# Substitutions in a nanobody directed at a DUF3870 protein

The target is a DUF3870 domain-containing protein from Fusobacteriaceae, possibly represented here by just one domain.

Target sequence: MGKSVLVTGYSKVPAKTSAADIYSVMGICMEIDVESGYILEADCTLVTELSKNYVIGLLKGENINDIAALEEKFRKGYQGSAKKALVTGMKICHDRYLKALQNRKALEEETI

The binder is a nanobody of 112 residues, numbered sequentially along the chain and not by an antibody scheme.

Starting design: EVQLVESGGGLVQAGGSLRLSCVASGITLEDRYLAWYRQPPGNERDWVATIYKDITGYADSVKGRFTVSRDNAKNTLYLQMNSLEPEDTATYYCWDKKDSIWGQGTLVTVSS

Structure prediction before any mutation:
């Protein structure tokens, strides 16, 4: 039963190393209730459990359609170097959620 | 440069209707994620409705009473508000996700 969708969003972050063109990948993963847009679960690629749990807490229980408020929560609350990459990852998750809705809606119109 | 200009706000009695408009310049609204937000006096902005292509979403408090739509020929986003309640009193804003641009807002006052 397709009541939720798992979406991921990542961005490449230049690593501070001597090796040429090495990137760290920063990502957010969300399970979203397709019909409502509520974020049921979230995870991210931050290293420490404190920072992971903080970011998860900003997302879980919120509505992905309220993307402007989610951006503001990151701006106000997360003062780490990965802020821009996390916001980008969140926006990619939202884009993928919208694509999932578009596909579901097309299938529903075919059954009419 | 993106500019969004809201209009159509005013004073209305409870149970009444209003239609808000948001005219865009500098972009074409087609295929963009667009949203209506509202800010009640003394409170934070609340998500109201979204539209992306043929997909719409609504906050629980307005579902069934408000309808978001877009007229691509007029490059205008609309919010039809029916069965208005005093709790709907707020400044209403439109928002474009891609460029993260807010309009200036239009005030809606619902008297009891």
């Amino acid at each position: 039963m397709g009541k939720s969708v798992l979406v991921t969003g990542y961005s490449k972050v230049p690593a501070k190393t001597s090796a040429a063109d090495i990137y760290s990948v920063m990502g957010i993963c969300m399970e979203i209730d397709v019909e409502s847009g509520y974020i049921l679960e979230a995870d991210c690629t931050l290293v420490t459990e404190l920072s992971k749990n903080y970011v998860i807490g900003l997302l879980k229980g919120e509505n992905i359609n309220d993307i402007a408020a989610l951006e503001e929560k990151f701006r106000k609350g997360y003062q780490g170097s990965a802020k821009k990459a996390l916001v980008t990852g969140m926006k990619i998750c939202h884009d993928r959620y919208l694509k999932a809705l578009q596909n579901r809606k097309a299938l529903e119109e075919e059954t009419i | 440069e993106v500019q969004l200009v809201e209009s159509g706000g005013g004073l209305v009695q409870a149970g009444g209707s209003l239609r808000l408009s948001c005219v865009a310049s500098g972009i074409t609204l087609e295929d963009r994620y667009l949203a209506w937000y509202r800010q009640p006096p003394g409170n934070e902005r609340d998500w109201v409705a979204t539209i992306y292509k043929d997909i719409t979403g609504y906050a629980d408090s307005v579902k069934g009473r408000f309808t978001v739509s877009r007229d691509n020929a007029k490059n205008t986003l609309y919010l039809q508000m029916n069965s208005l309640e005093p709790e709907d009193t707020a400044t209403y804003y439109c928002w474009d996700k891609k460029d993260s641009i807010w309009g200036q807002g239009t005030l809606v006052t619902v008297s009891s």

The site on the target is mostly helical, including I67, A68 and the face running from K91 to E109. It also takes in loop residues N63, N65 and D66 and strand residue Y38. The nanobody meets it with its three CDR loops and part of its framework.

All structures and outcomes here come from computational prediction, so real binding may differ. Each variant is built on, and compared with, the best design so far, called the working design.

## Y33K

Y33K, in CDR1, makes the modelled interface deteriorate sharply. The tyrosine hydrogen-bonds to the side chain and backbone of target N65 and rests against N65, H94 and L98. With lysine, no reliable binding arrangement emerges. A flexible, charged chain is probably a poor replacement for a flat ring on this partly nonpolar surface.

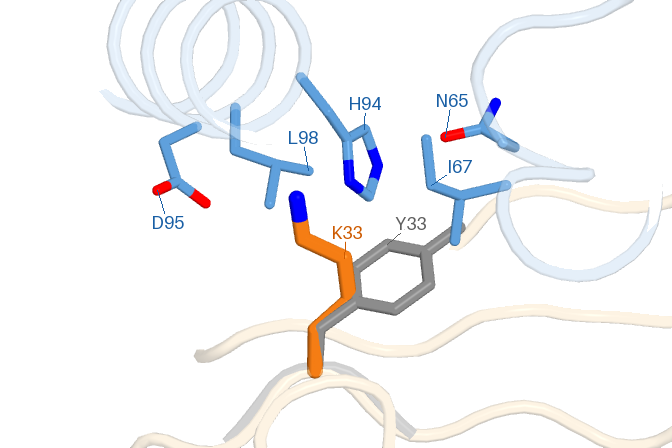
Y33K laid onto the earlier pose near target N65, H94 and L98, with the old side chain gray, the new one orange and target residues blue. Dashes in these pictures mark polar contacts in a single prediction; the discussion ignores those that don't recur across predictions.

## Y33M, Y52I and K97W

Together, Y33M, Y52I and K97W underperform badly in silico, leaving the complex unresolved. Besides the ring at 33, they remove CDR2's Y52, which lies on target L98, and CDR3's K97, which touches target I67, hydrogen-bonds to H94 and forms a salt bridge with D95. With all three loops altered, no single substitution can be blamed.

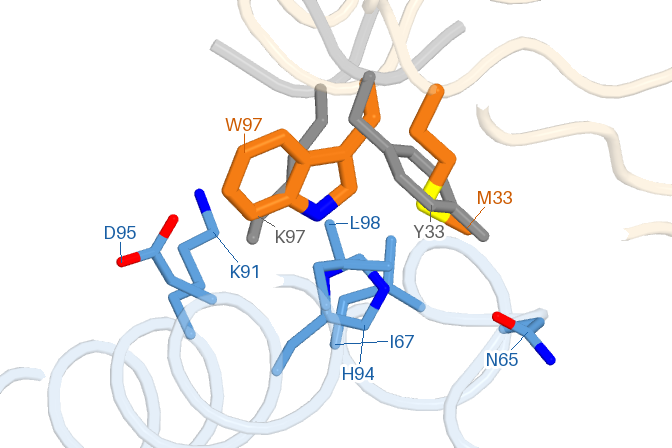
K97W and Y33M beside target N65, I67, H94, D95 and L98.

## D54W

D54W, in CDR2, is predicted to weaken binding. The aspartate hydrogen-bonds to target K105 through its backbone, and the tryptophan variant has no dependable pose. Tryptophan has the same backbone groups, so that contact does not explain the loss, though its bulk may disturb the loop.

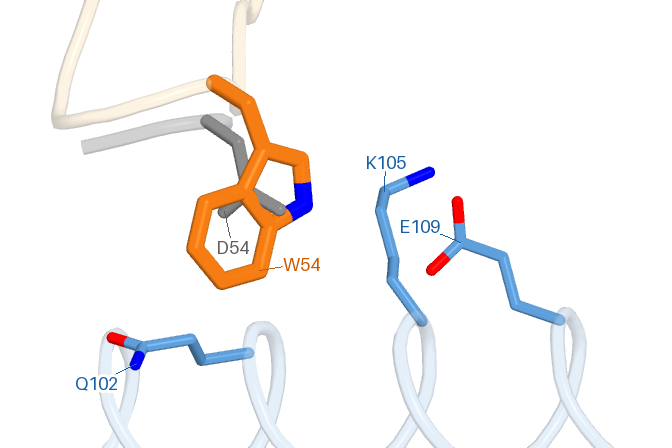
D54W near target Q102, K105 and E109.

## Y52L, K97M and S100V

The modelled interface deteriorates greatly with Y52L, K97M and S100V, and the nanobody's placement becomes uncertain. Leucine removes the ring over target L98, while methionine cannot reproduce lysine's salt bridge to target D95. The binder's S100, in CDR3, has no stable contact to lose. The individual effects cannot be separated.

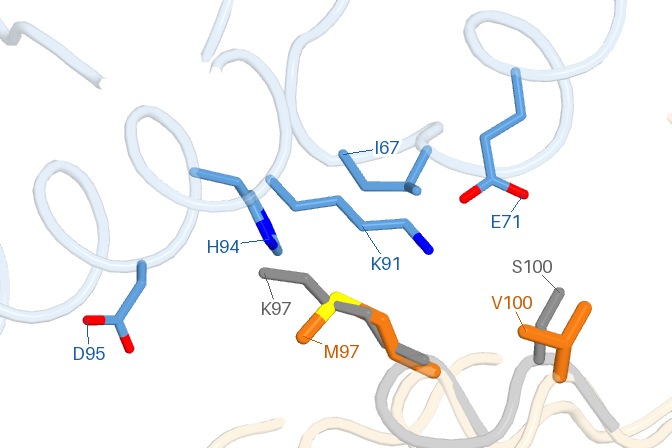
K97M and S100V with target I67, E71, K91, H94 and D95.

## Y33F

Y33F outperforms the starting sequence in silico and becomes the working design. Removing the hydroxyl gives up the hydrogen bonds to target N65, but the ring still lies against N65, H94 and L98 and now reaches I67. This suggests that the position's value lies in ring packing, and that the hydroxyl is dispensable.

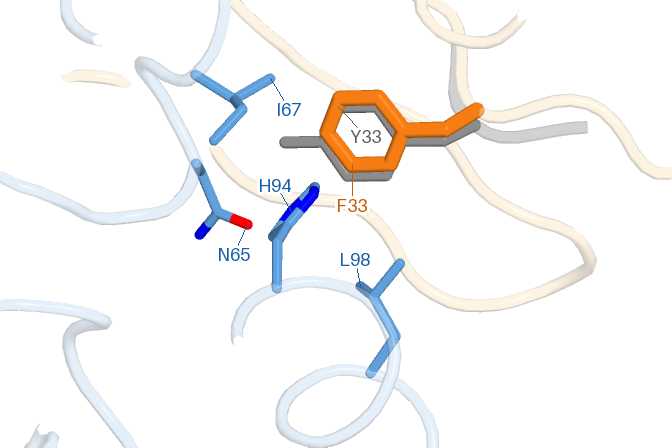
Y33F among target N65, I67, H94 and L98.

## T50L

T50L, in CDR2, is predicted to weaken binding substantially. Threonine sits against target N65. With leucine, the nanobody adopts a different pose, in which the new side chain only grazes target D33 and S36. The space beside the polar N65 may not accept a larger, wholly nonpolar group.

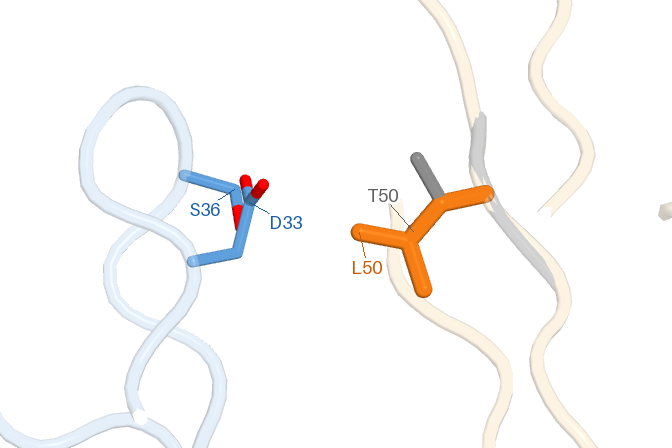
T50L near target D33 and S36, with the earlier binder laid onto the new pose.

## F33L

With F33L, the variant underperforms by a wide margin in silico. Phenylalanine spans target N65, I67, H94 and L98, whereas leucine yields no trustworthy complex. Both are hydrophobic, so the breadth and flatness of the ring seem to matter.

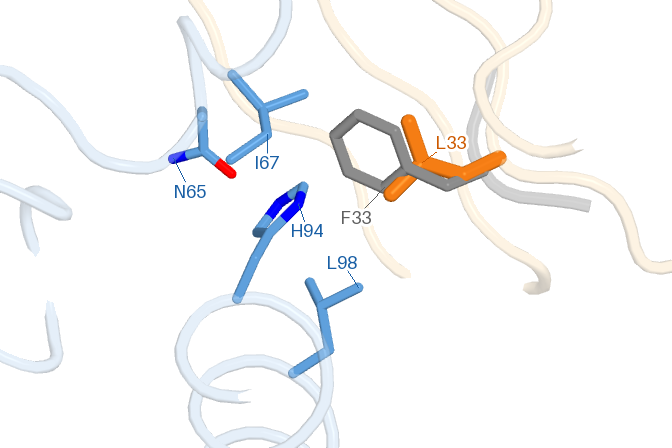
F33L beside target N65, I67, H94 and L98.

## K97P

K97P causes a severe deterioration of the modelled interface, with no clear pose remaining. In the working design, lysine lies along target K91 and H94, hydrogen-bonds to H94 and the K91 backbone, and pairs with D95. Proline offers neither that reach nor those bonds, and may also distort CDR3.

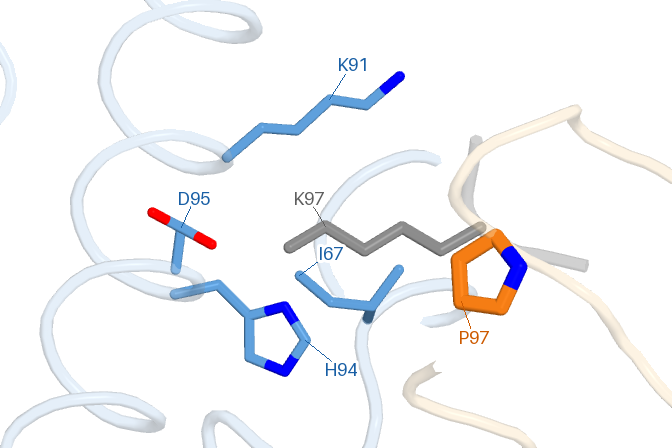
K97P facing target I67, K91, H94 and D95.

## K97L

Predicted binding weakens with K97L. Leucine touches only target I67, giving up lysine's interactions with K91, H94 and D95. A nonpolar contact with I67 alone apparently cannot make up for losing hold of the neighboring helix.

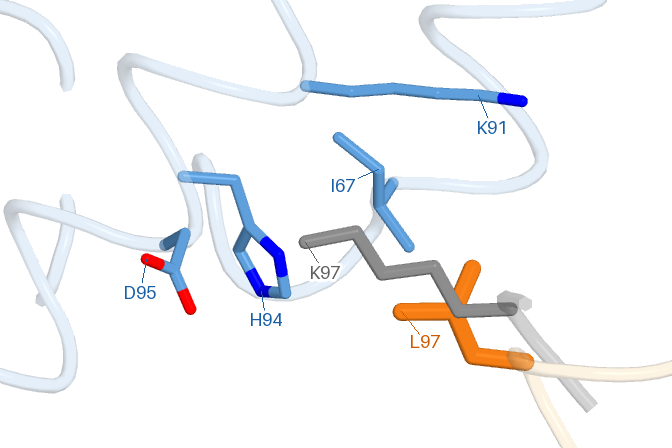
K97L alongside target I67, K91, H94 and D95.

## K97R

The modelled interface improves with K97R, which joins F33 in the working design. Arginine keeps the hydrogen bond to target H94 and the salt bridge to D95, and lies against both I67 and K91, although the bond to the K91 backbone goes. Its longer chain and flat, charged tip plausibly let it serve the nonpolar and polar parts of this patch at once.

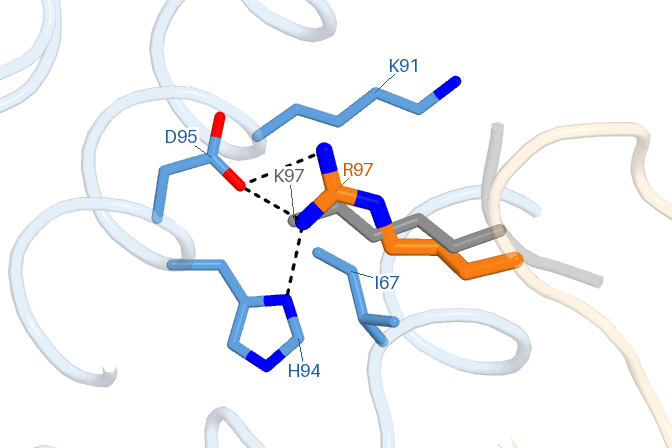
K97R with target I67, K91, H94 and D95.

## R97I

R97I underperforms heavily in silico, and the nanobody finds no convincing position. Isoleucine cannot make arginine's polar bonds to target H94 and D95. Like leucine, it is probably too short to span the patch.

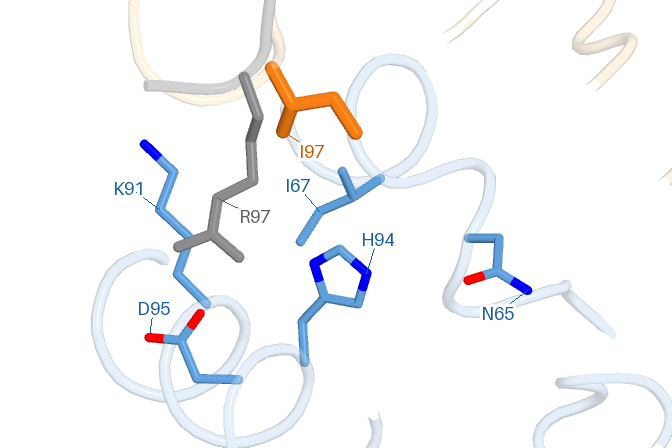
R97I laid onto the earlier pose near target N65, I67, K91, H94 and D95.

## R97F

A large loss of binding is predicted for R97F. Arginine's bonds to target H94 and D95 are forfeited, and no reliable pose shows where the ring would go. In this background, a purely nonpolar ring appears unable to compensate.

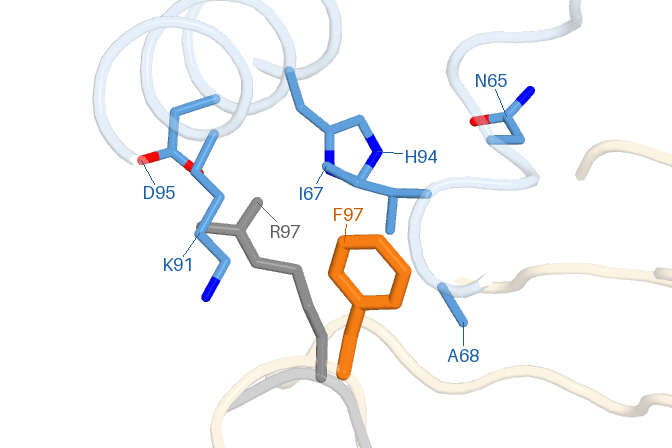
R97F laid onto the earlier pose near target I67, A68, K91, H94 and D95.

## D54E, I55Q and R97S

Combining D54E, I55Q and R97S makes the modelled interface deteriorate drastically, leaving the pose undetermined. In the working design, the binder's D54 forms a salt bridge with target K105, close to the like-charged E109, and its I55 rests on target L101 and Q102. The variant lengthens the acid, makes a hydrophobic neighbor polar and removes arginine's reach toward target D95. Any of these could contribute.

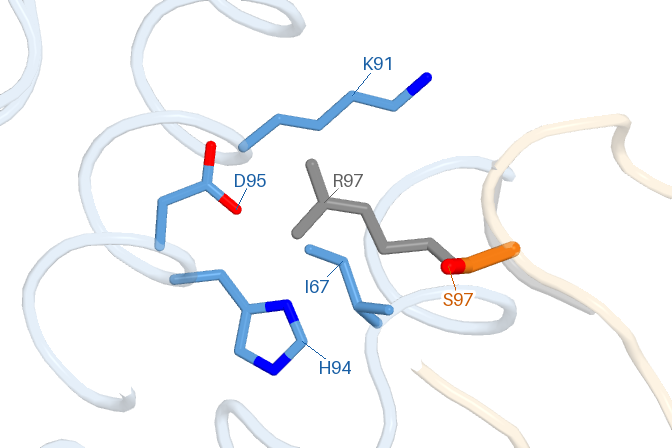
R97S beside target I67, K91, H94 and D95.

## T50Q, D54Q and R97Y

The variant with T50Q, D54Q and R97Y strongly underperforms in silico and has no credible pose. It enlarges the side chain next to target N65 and removes the charges that pair with target K105 and D95. This result cannot tell us whether each substitution is harmful.

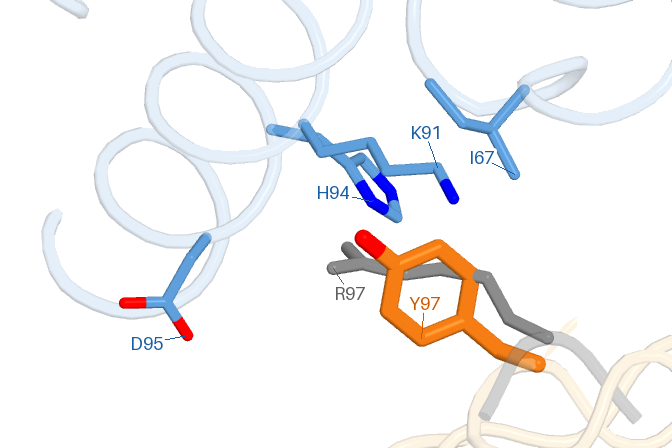
R97Y near target I67, K91, H94 and D95.

## Y52W, K53Q and R97Y

Y52W, K53Q and R97Y together are predicted to strengthen binding, and all three enter the working design. In CDR2, tryptophan extends the packing from target L98 to Q102, and glutamine hydrogen-bonds to Q102, which lysine only brushed. In CDR3, tyrosine lies against target I67, K91 and H94, without arginine's hydrogen bond or salt bridge.

Elsewhere, the binder's Y37 and W102 lose contacts with target A68, and its I55 leaves target Q102. Broader aromatic packing and the new hydrogen bond may outweigh these losses, but no one substitution can be credited. R97Y also appears in the previous variant, showing how much the accompanying changes matter.

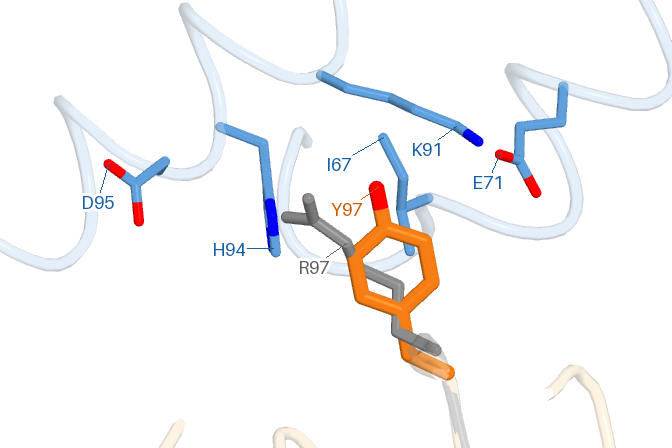
R97Y with target I67, E71, K91, H94 and D95.

## T50Q

On its own, T50Q makes the modelled interface deteriorate steeply. Threonine's contact with target N65 gives way to an unresolved complex. Glutamine is polar, so polarity alone is not enough, and space is probably limited here. This substitution could also account for the poor result of the earlier combination containing it.

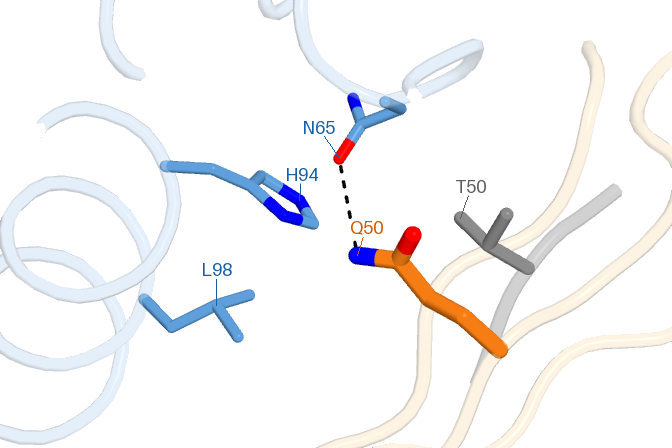
T50Q beside target N65, H94 and L98.

## T50Y, W52V and Y97D

T50Y, W52V and Y97D are predicted to weaken binding greatly, and no firm pose results. The variant adds bulk beside target N65, removes the ring covering target L98 and Q102, and swaps the ring on target I67, K91 and H94 for a short acid. Crowding, lost packing and repulsion from nearby target acids are all possible causes.

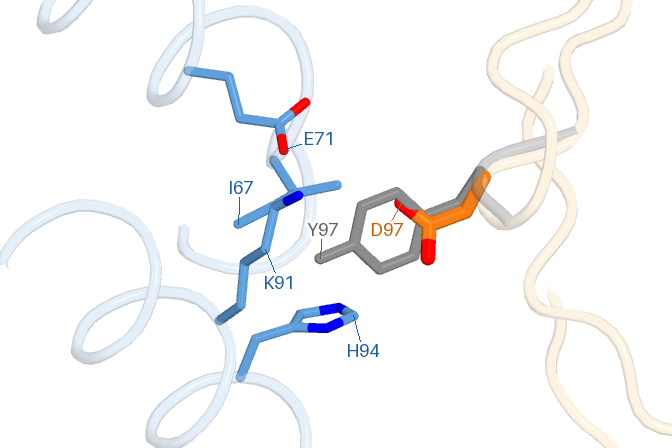
Y97D laid onto the earlier pose near target I67, E71, K91 and H94.

## T50N, D54N and Y97R

With T50N, D54N and Y97R, the modelled interface is essentially as good as before, and the working design stays unchanged. N50 keeps the contact with target N65. N54 gives up the salt bridge to target K105 but keeps its packing and backbone bond there, avoids the like charge of E109 and hydrogen-bonds to Q102. Arginine restores bonds to target H94 and D95 and adds one to the K91 backbone.

The binder's Y37 and I55 also regain their lost contacts, and its W52 reaches target K99. These additions bring no net gain, so the exchanges may simply balance.

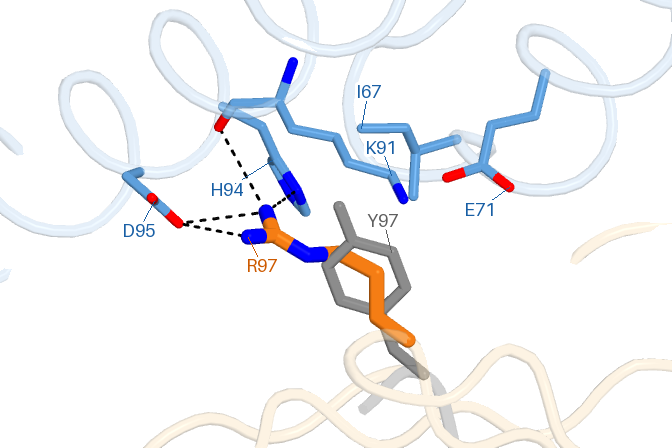
Y97R among target I67, E71, K91, H94 and D95.

## What the predictions favor

The best design carries Y33F, Y52W, K53Q and K97Y relative to the start. It far outperforms the starting design in silico, and its interface is predicted with confidence.

Final design: EVQLVESGGGLVQAGGSLRLSCVASGITLEDRFLAWYRQPPGNERDWVATIWQDITGYADSVKGRFTVSRDNAKNTLYLQMNSLEPEDTATYYCWDYKDSIWGQGTLVTVSS

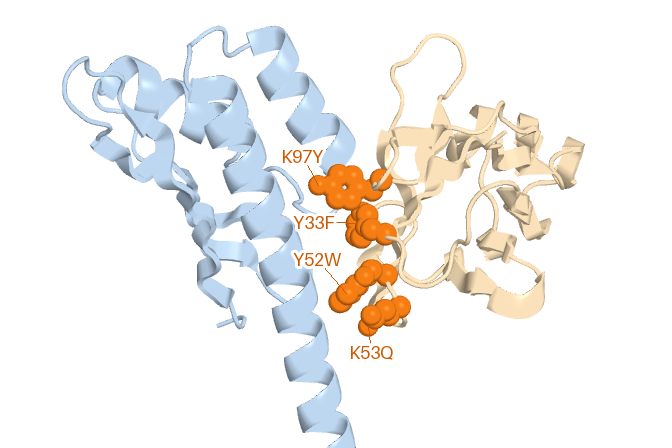
The final complex, with the target pale blue, the binder pale orange and side chains that differ from the start as orange spheres.

The predictions favor an aromatic ring at binder position 33, preferably phenylalanine, against target N65, H94 and L98. Position 50 appears to need a compact polar residue beside N65: threonine, or asparagine in the one combination tried. In the rest of CDR2, the favored set is W52 over target L98 and Q102, Q53 bonding to Q102, a short aspartate or possibly asparagine at 54 beside K105, and I55 against L101.

Position 97 favors a side chain that reaches across target I67, K91 and H94. Arginine does so while pairing with D95, and tyrosine does so alongside W52 and Q53.

Supporting contacts come from binder residues that were never varied: Y37 and W47 on the target loop around D66, D60 on target Y38, and W95 on target I67 and A68.

The predictions argue against non-aromatic residues at 33, leucine or glutamine at 50, tryptophan at 54, and proline, leucine, isoleucine or phenylalanine at 97.